# Side-chain swaps in a minibinder against a minor tail protein

A histidine sits in a short loop between two strands of the minor tail protein, offering a ring that can both stack and form hydrogen bonds. This protein, or possibly one domain of it, was the target for an 87-residue minibinder. All structures were computed, and the effect of each swap was judged from how a model rated the predicted interface, with nothing measured.

Target sequence: MTTVKQHKRSYANYLGSLGGTPEEPKNTVAPSITGTAQVGGTLTSNGGTWTGRPTPNLSRVWSAGGVVIVGATGLTYDPIVGDIGKTITVSVTGYSHEGRVTVTSIATTAVIGAE

Starting binder sequence: MSEKEMRKLIKRVFLEVLKEMEEEGGFFNGDEPMSEEEKKEFKEEMTRRVMAKLKEILGGNISKEELEIIRMHLASYYQTMEENYWQ

The predicted pose of the binder on its target:
Amino acid sequence: MTTVKQHKRSYANYLGSLGGTPEEPKNTVAPSITGTAQVGGTLTSNGGTWTGRPTPNLSRVWSAGGVVIVGATGLTYDPIVGDIGKTITVSVTGYSHEGRVTVTSIATTAVIGAE
Amino acid sequence: MSEKEMRKLIKRVFLEVLKEMEEEGGFFNGDEPMSEEEKKEFKEEMTRRVMAKLKEILGGNISKEELEIIRMHLASYYQTMEENYWQ
């Protein structure tokens, strides 16, 4: 059964209620990295588990040796020769209009060269 | 300005603009759900108005960091409307 009046309700009043208590994003299971830290390999991020109201969106940035890798924001990262000897982390940000929180993964082992 | 202060400002401005647009009746003048094209036009106009008001309040310059925060909050509000109201 469809609610007949939903299209005439004020969006502003609706957003004010949100059907529950607003809640800032919170990370409950840390982000992590899988895959092999090796030139020619692929590292894959897992964003972890998040709570919040509304449900947070996730974004990410990769770092090598603690230094942000400019432009590396995808779900995966392919280590390059310049990464050899450095560990890799991913910083995942959970965000909504109620706030944002950034959590950094445990580092991989140091990147090794291609076999 | 702190991110907490920015969040409160964005919420206030967003709801104010939304109420103004509702009173105008354009995007909200019918019983039928918005089409995908209408949602896109709504988001573009809403964003334009919110940015204009925020620019006025913040004294003309919005930093790259502030702009990113504003864009993230707007996207979250639109997602909330999509999930809970535009169904």
């Amino acid at each position: 059964m469809t609610t007949v009046k939903q299209h005439k309700r004020s969006y502003a009043n609706y957003l004010g209620s949100l059907g529950g208590t607003p809640e800032e994003p919170k990370n409950t299971v840390a982000p992590s990295i899988t895959g092999t830290a090796q030139v020619g390999g692929t590292l894959t991020s897992n964003g972890g588990t998040w709570t919040g109201r509304p449900t947070p969106n996730l974004s990410r940035v990769w770092s090598a040796g603690g230094v942000v890798i400019v432009g590396a924001t995808g779900l995966t990262y392919d280590p390059i020769v310049g990464d050899i000897g450095k560990t890799i982390t991913v910083s995942v940000t959970g965000y909504s209009h109620e706030g944002r929180v950034t959590v950094t993964s445990i580092a991989t082992t140091a990147v090794i060269g291609a076999e | 300005m702190s991110e907490k202060e920015m969040r409160k400002l964005i919420k206030r401005v967003f709801l104010e603009v939304l109420k103004e647009m509702e009173e105008e009746g354009g995007f909200f003048n019918g019983d039928e759900p918005m089409s995908e094209e209408e949602k896109k036009e709504f988001k573009e106009e809403m964003t334009r108005r919110v940015m204009a008001k925020l620019k006025e309040i913040l004294g003309g310059n919005i930093s790259k960091e502030e702009l990113e925060i504003i864009r993230m909050h707007l996207a979250s509000y639109y997602q909330t409307m999509e999930e809970n109201y535009w169904q």

Each trial applied swaps to the best binder so far, called the working design. Swaps always refer to binder residues. The starting binder served as the first working design, although it could not be placed reliably on the target.

## 1. Y77L+Q79E

Under Y77L+Q79E, predicted affinity for the target went down. The swaps exchanged an aromatic ring for a branched hydrocarbon and an amide for an acid, both in helix 3. Neither version of the binder docked convincingly, so no contacts could explain the decline, and the starting sequence was kept.

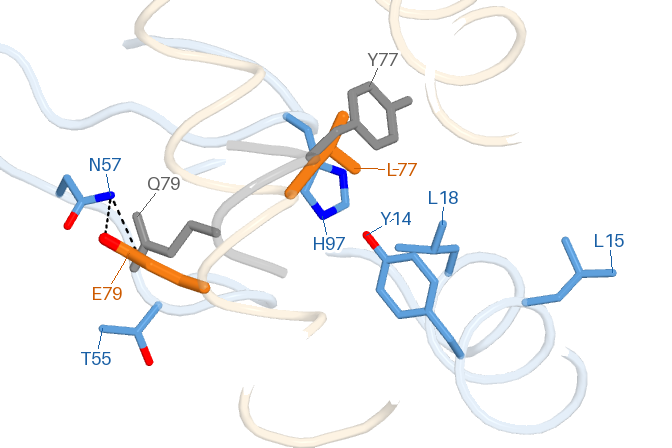
Y77L+Q79E near target Y14, N57 and H97, with old side chains in gray, new ones in orange and target residues in blue. Here and below, any dashes link polar atoms that lie close in one sampled model; the text counts only contacts that most of the models share.

## 2. R7F+E65D

R7F+E65D seemed to help predicted binding, and the pair entered the working design. A defined pose emerged, with F7 in helix 1 lying against target H97, E98, G99 and R100, while D65 in helix 3 made no lasting contact. Removing a positive charge near target R100 and supplying a flat ring were both plausible benefits, though this trial did not separate the swaps.

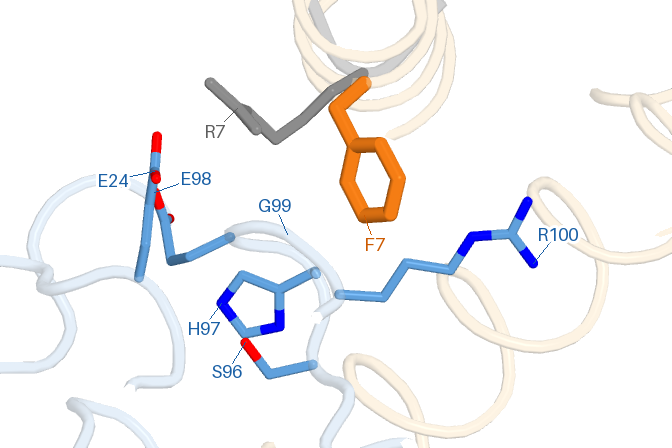
R7F beside target H97, E98, G99 and R100.

## 3. E22A+F28I

With E22A+F28I, the binder was predicted to hold about as tightly as the working design. E22 in helix 1 had rested on target S10 and Y11 and hydrogen-bonded to the backbone of Y11 and A12; alanine kept only the packing on Y11. In the loop, I28 touched target Y14 as well as Y11, the partner of F28.

The pose shifted, bringing binder L18 onto target Y14, binder Y77 onto target L18, and binder N29 into a hydrogen bond with the target Y11 backbone. These gains may have offset the losses. Neither swap was retained.

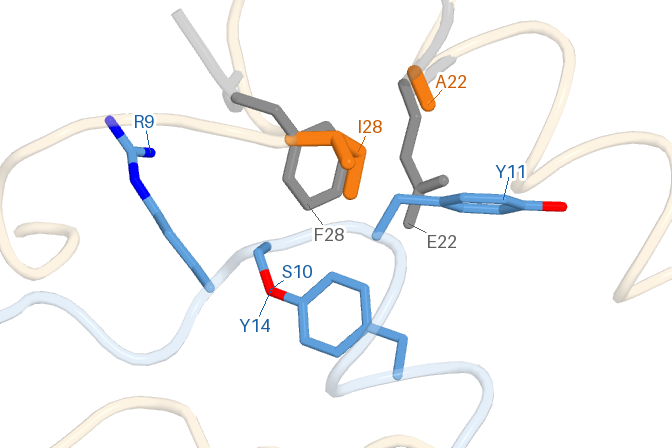
F28I+E22A near target S10, Y11 and Y14, with the old binder laid onto the new pose.

## 4. E3D

It seemed that E3D, placed in the working design, was inconsequential for predicted binding. E3 in helix 1 had both packed against target R100 and formed a salt bridge with it. The shorter aspartate kept only the salt bridge, suggesting that the extra reach mattered little while the charge was preserved. E3 stayed.

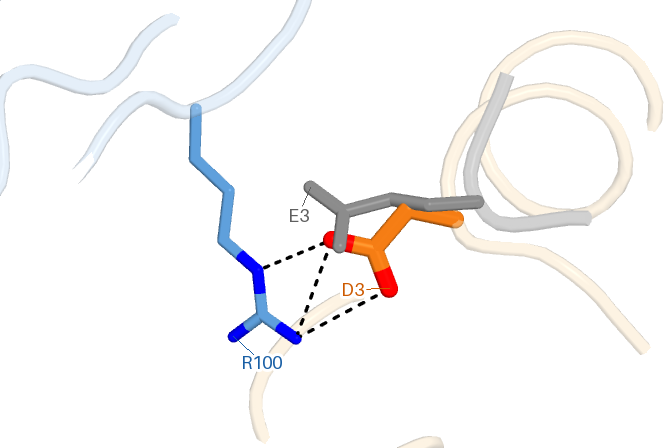
E3D beside target R100.

## 5. F7R+F28Y

Under F7R+F28Y, modelled affinity fell. F7 had covered target H97 through R100 and F28 had leaned on target Y11, but the variant had no dependable pose. Restoring arginine near target R100 could have caused repulsion, although the hydroxyl added at position 28 could not be excluded as a cause. The pair was discarded.

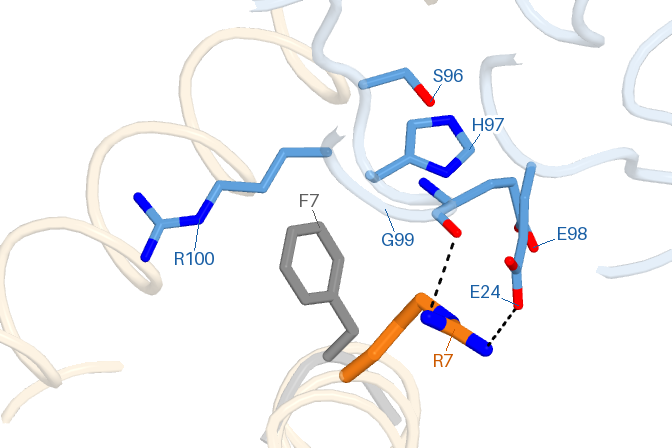
F7R beside target H97, E98, G99 and R100.

## 6. E68D+Q79L

E68D+Q79L appeared to hurt predicted binding and was dropped. In helix 3, E68 had only grazed target R100, whereas Q79 had hydrogen-bonded to target N57. After the swaps, the binder's placement became uncertain. Leucine's side chain cannot form that bond, which offered one explanation, but the shortened acid may also have contributed.

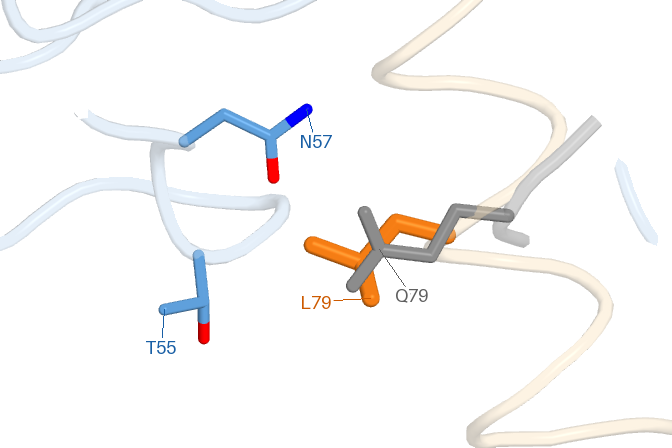
Q79L near target T55 and N57.

## 7. F7R+M81L

With F7R+M81L, the binder was predicted to be looser than the working design, which remained unchanged. M81 in helix 3 had packed against target Y11 and L15, and F7 against target H97 through R100; the variant no longer docked reliably. Arginine at position 7 had now accompanied this result with two different partners, making it the likelier cause.

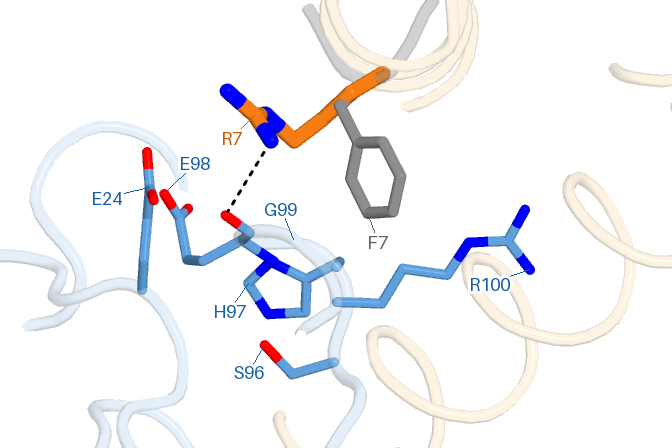
F7R near target H97 through R100.

## 8. H73Y

Placed in the working design, H73Y seemed favorable to predicted binding and was adopted. H73 in helix 3 had packed on target H97 and hydrogen-bonded to its backbone. Tyrosine kept the packing without that bond, and binder S76 also lost a hydrogen bond to the H97 side chain. The gain belonged to this swap alone, but the contacts did not explain it; the larger ring may simply have fitted the histidine better.

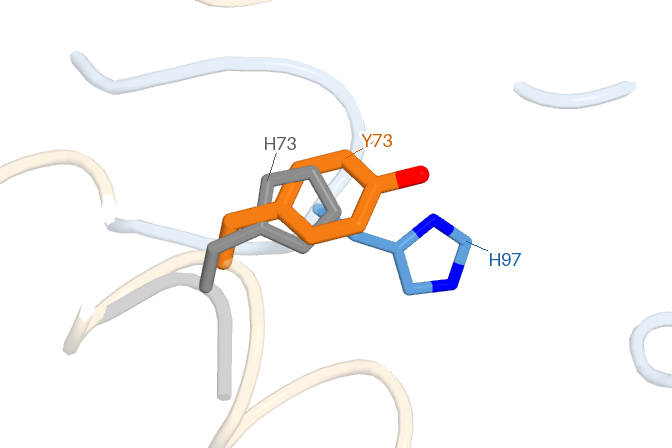
H73Y beside target H97.

## 9. E32R+S76E

Under E32R+S76E, predicted affinity dropped sharply, and the pair was rejected. The backbone of loop residue E32 had hydrogen-bonded to target R9, while S76 in helix 3 had nestled against target S96 and H97 and bonded to the H97 backbone. No credible pose remained. Glutamate may have been too large for the serine's niche, or the new arginine may have been repelled by target R9.

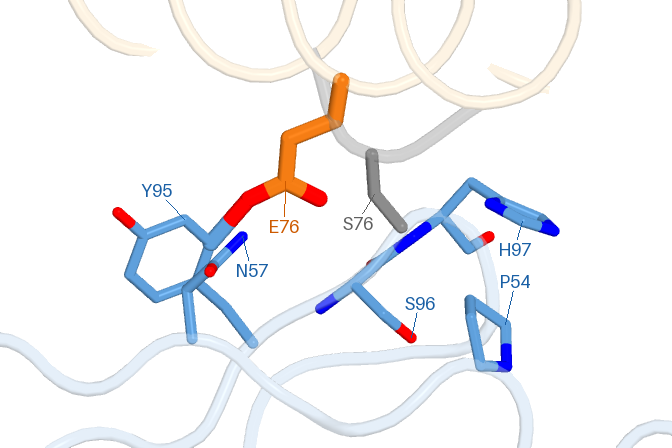
S76E near target Y95, S96 and H97.

## 10. E22Y+Q79Y

E22Y+Q79Y seemed to weaken predicted binding and was not kept. Y22 packed on target Y11, giving up the glutamate's contact with target S10 and its hydrogen bond to the Y11 backbone. Y79 merely brushed target N57, to which glutamine had bonded. Binder F14, L15 and Y77 gained packing on target L18, but Y77 left target H97. The added hydrophobic contact apparently did not repay these losses.

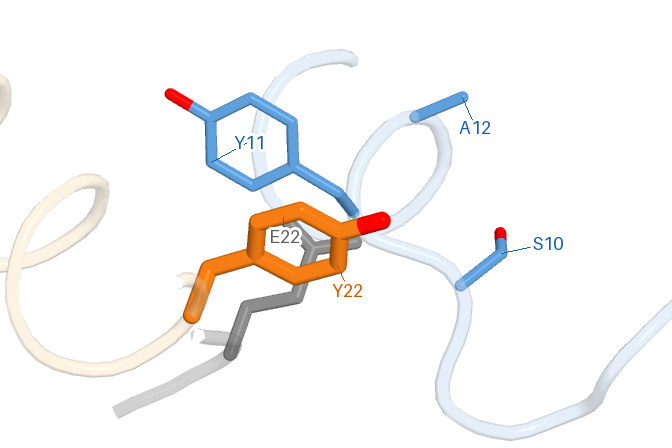
E22Y beside target S10, Y11 and A12.

## 11. I69D+T80H

With I69D+T80H, the binder was predicted to be much looser than the working design, and both swaps were discarded. In helix 3, I69 had packed on target R100, and T80 had lightly touched target L18, P54 and H97. The variant could not be placed with confidence. Histidine may have crowded the interface, or aspartate, which forms helices poorly, may have unsettled helix 3.

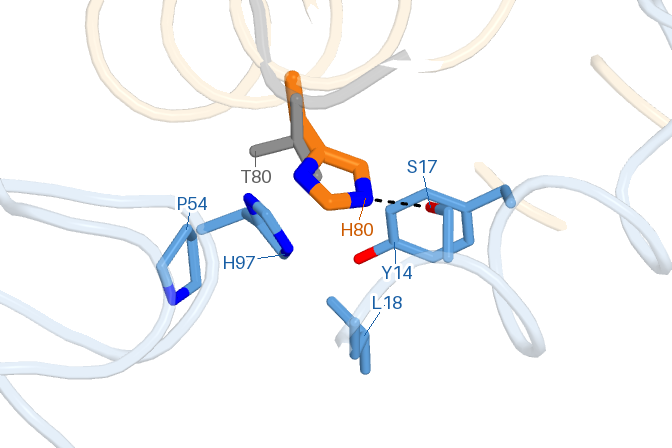
T80H near target L18, P54 and H97.

## 12. M34W+Y77Q

It seemed that M34W+Y77Q favored predicted binding, and both swaps were carried forward. In the loop, W34 packed on target R9 as methionine had, now offering an aromatic face of the kind that suits arginine. In helix 3, Q77 preserved the tyrosine's packing on target H97 and added a hydrogen bond to target Y14. Binder S76 regained its bond to the H97 side chain, and binder T80 settled against the same residue. Either swap could have driven the gain.

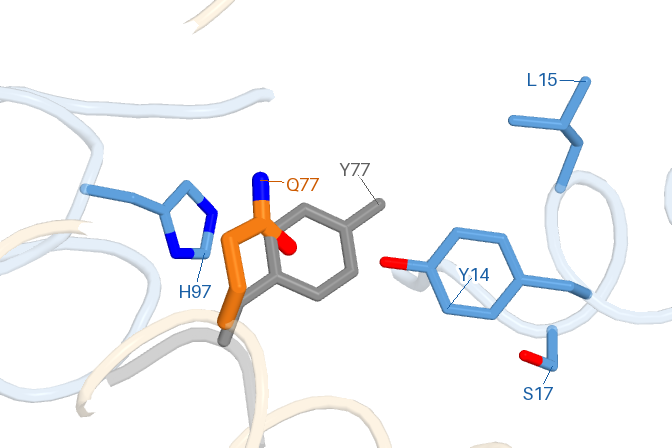
Y77Q near target Y14 and H97.

## 13. F28Y

Under F28Y, predicted affinity held steady, and phenylalanine was kept. F28 had packed on target R9 and S10, whereas tyrosine made no persistent contact. Binder K19 also lost its packing on target Y11, and the binder F27 backbone its bond to target R9. These contacts thus appeared dispensable here, which pointed further toward F7R as the cause of the decline in trial 5.

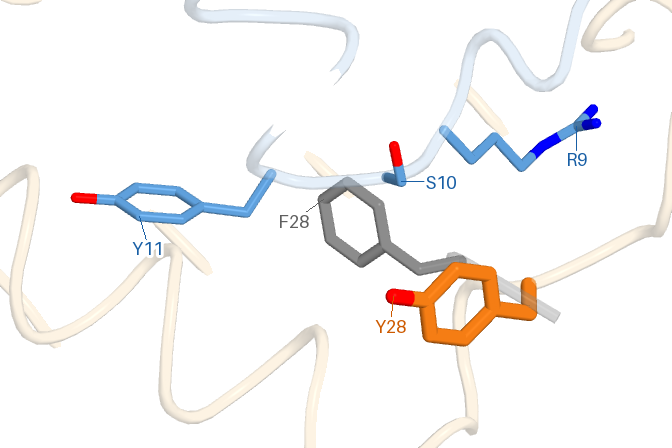
F28Y near target R9, S10 and Y11.

## 14. F7Q+D31L

F7Q+D31L seemed not to matter for predicted binding and was not adopted. Q7 only skimmed target H97, G99 and R100, where phenylalanine had packed. In the loop, D31 had scarcely reached target H7 and K8, but L31 packed on K8 and bonded to target R9 through its backbone. Binder E32 moved from target R9 to H7, and binder T80 traded packing on target H97 for a hydrogen bond as S76 lost one.

The loop may have compensated for the missing ring. Alternatively, position 7 may chiefly have needed to avoid a positive charge.

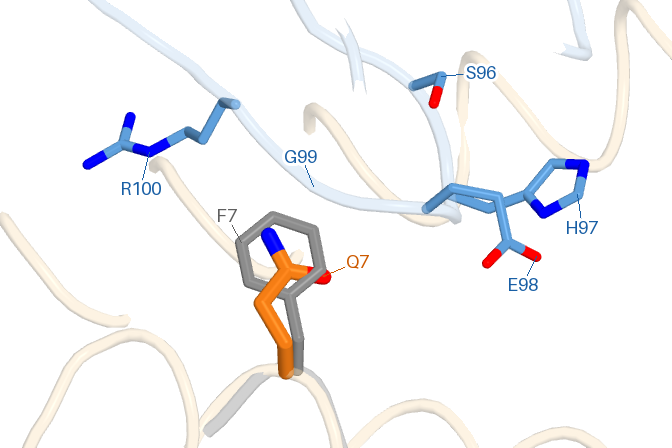
F7Q beside target H97, G99 and R100.

## 15. E32W+I69A

With E32W+I69A, the binder was predicted to be tighter, and it became the working design. W32 replaced a backbone hydrogen bond to target R9 with packing on target K5, K8 and R9, whose long, positively charged side chains suit an indole ring. A69 largely withdrew from target R100, on which isoleucine had rested, and binder D65 gained a salt bridge to that arginine, perhaps because room had opened. The pair prevailed even though binder F7 left target H97 and E98, and S76 lost its bond to the H97 side chain.

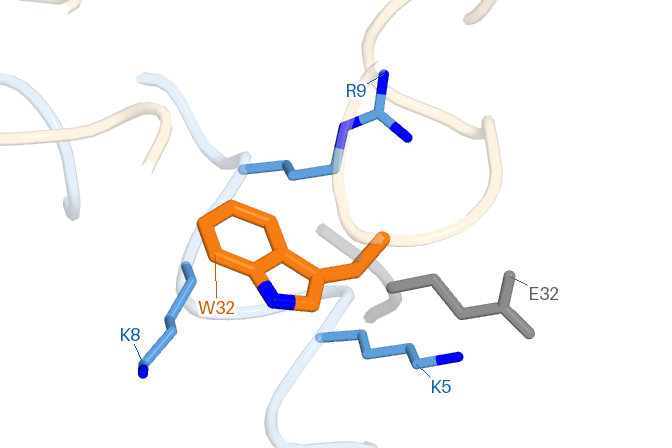
E32W beside target K5, K8 and R9.

## 16. F27L

Placed in the working design, F27L seemed to have no bearing on predicted binding. Loop residue F27 had engaged target R9 only through a backbone hydrogen bond, and leucine made no stable contact. Neither the ring nor that bond appeared essential, but with nothing gained, F27 remained.

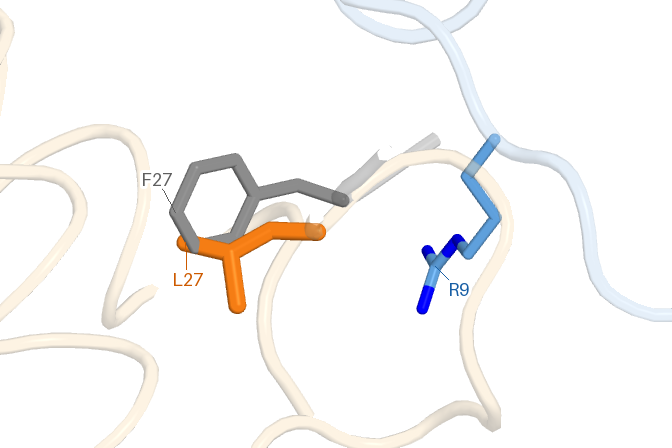
F27L near target R9.

## 17. S76A+Q77L

Under S76A+Q77L, computed affinity fell steeply, and the pair was rejected. S76 had packed on target S96 and H97 and bonded to the H97 backbone, while Q77 had packed on H97 and bonded to target Y14. Both replacements were nonpolar, and the pose dissolved. Since alanine adds no bulk, lost hydrogen bonding was a plausible cause, though a poor fit of leucine, also present in trial 1, remained possible.

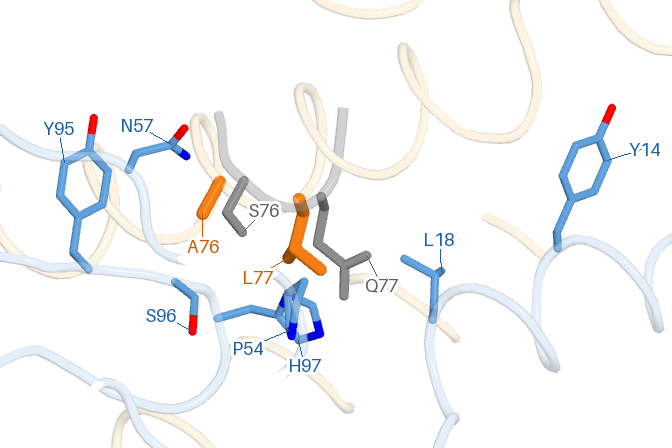
S76A+Q77L near target Y14, S96 and H97.

## 18. D65L+Y85K

D65L+Y85K appeared to hurt predicted binding severely and was discarded. D65 had formed a salt bridge with target R100. Further along helix 3, Y85 had packed on target K8, N13 and Y14 and bonded to the target S10 backbone. The variant had no trustworthy pose. It had lost both an acid and a ring and had put a lysine near target K8, any of which could have been responsible.

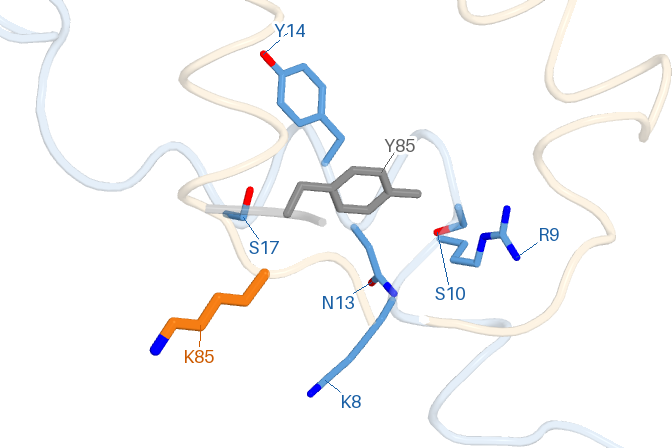
Y85K near target K8, S10, N13 and Y14, with the variant laid onto the earlier design's pose.

## 19. F14W+N29D

With F14W+N29D, the binder was predicted to be tighter than the working design, and both swaps were kept. Position 14 in helix 1 went from grazing target Y14 to grazing target Y11, and loop position 29 made no sustained contact before or after. Elsewhere, binder E22 gained a hydrogen bond to target S10, binder F28 a backbone-to-backbone bond with target R9, and binder M81 packing on target Y11. Binder Q77 lost its bond to target Y14, and binder Y85 its packing on target N13. The benefit was probably indirect, perhaps through a subtle repositioning of helix 1 and the loop.

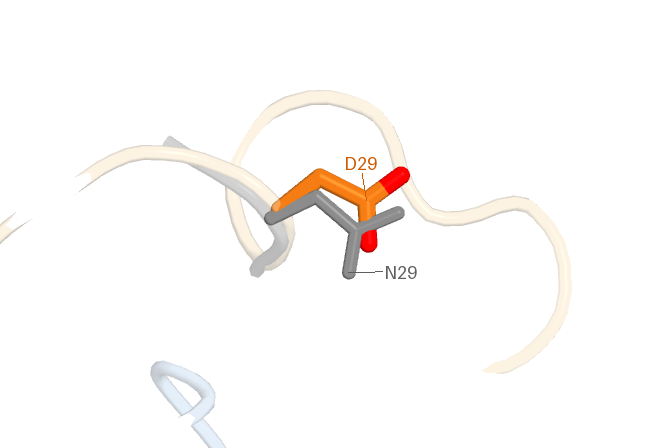
N29D, with no target residue close enough to be drawn.

## The final design and what the target favored

The best design combined R7F+F14W+N29D+E32W+M34W+E65D+I69A+H73Y+Y77Q. It was predicted to bind far better than the starting binder, with a confidently modelled interface.

Final binder sequence: MSEKEMFKLIKRVWLEVLKEMEEEGGFFDGDWPWSEEEKKEFKEEMTRRVMAKLKEILGGNISKDELEAIRMYLASQYQTMEENYWQ

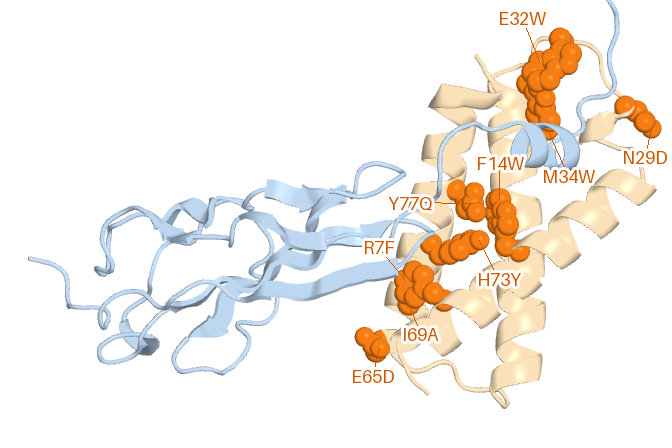
The whole final complex, with the target in pale blue, the binder in pale orange and side chains that differ from the start as orange spheres.

Around target H97, the predictions favored a close fit from helix 3: an aromatic ring at binder position 73, a small hydrogen-bonding serine at 76 and glutamine at 77. Nearby, binder M72 packed on target Y95 and binder Q79 bonded to target N57. Every replacement of S76 or Q79 accompanied weaker predicted binding, though always alongside another swap.

At target R100, the predictions favored acids at binder positions 3, 65 and 68, with an uncharged residue at 7 and room for alanine at 69. At target R9, they favored tryptophans at binder positions 32 and 34, supported by loop backbone hydrogen bonds and a salt bridge from E38. Target Y11 was met by the nonpolar binder residues L18, F28 and M81 and by a backbone-directed hydrogen bond from E22, while the ring of binder Y85 lay against both target Y11 and Y14.

Binder positions 27 and 28 tolerated conservative swaps. Judging from paired swaps, the predictions argued against positive charge at binder positions 7, 32 and 85, extra bulk at 76 or 80, and leucine in place of the polar side chains at 65, 77 and 79.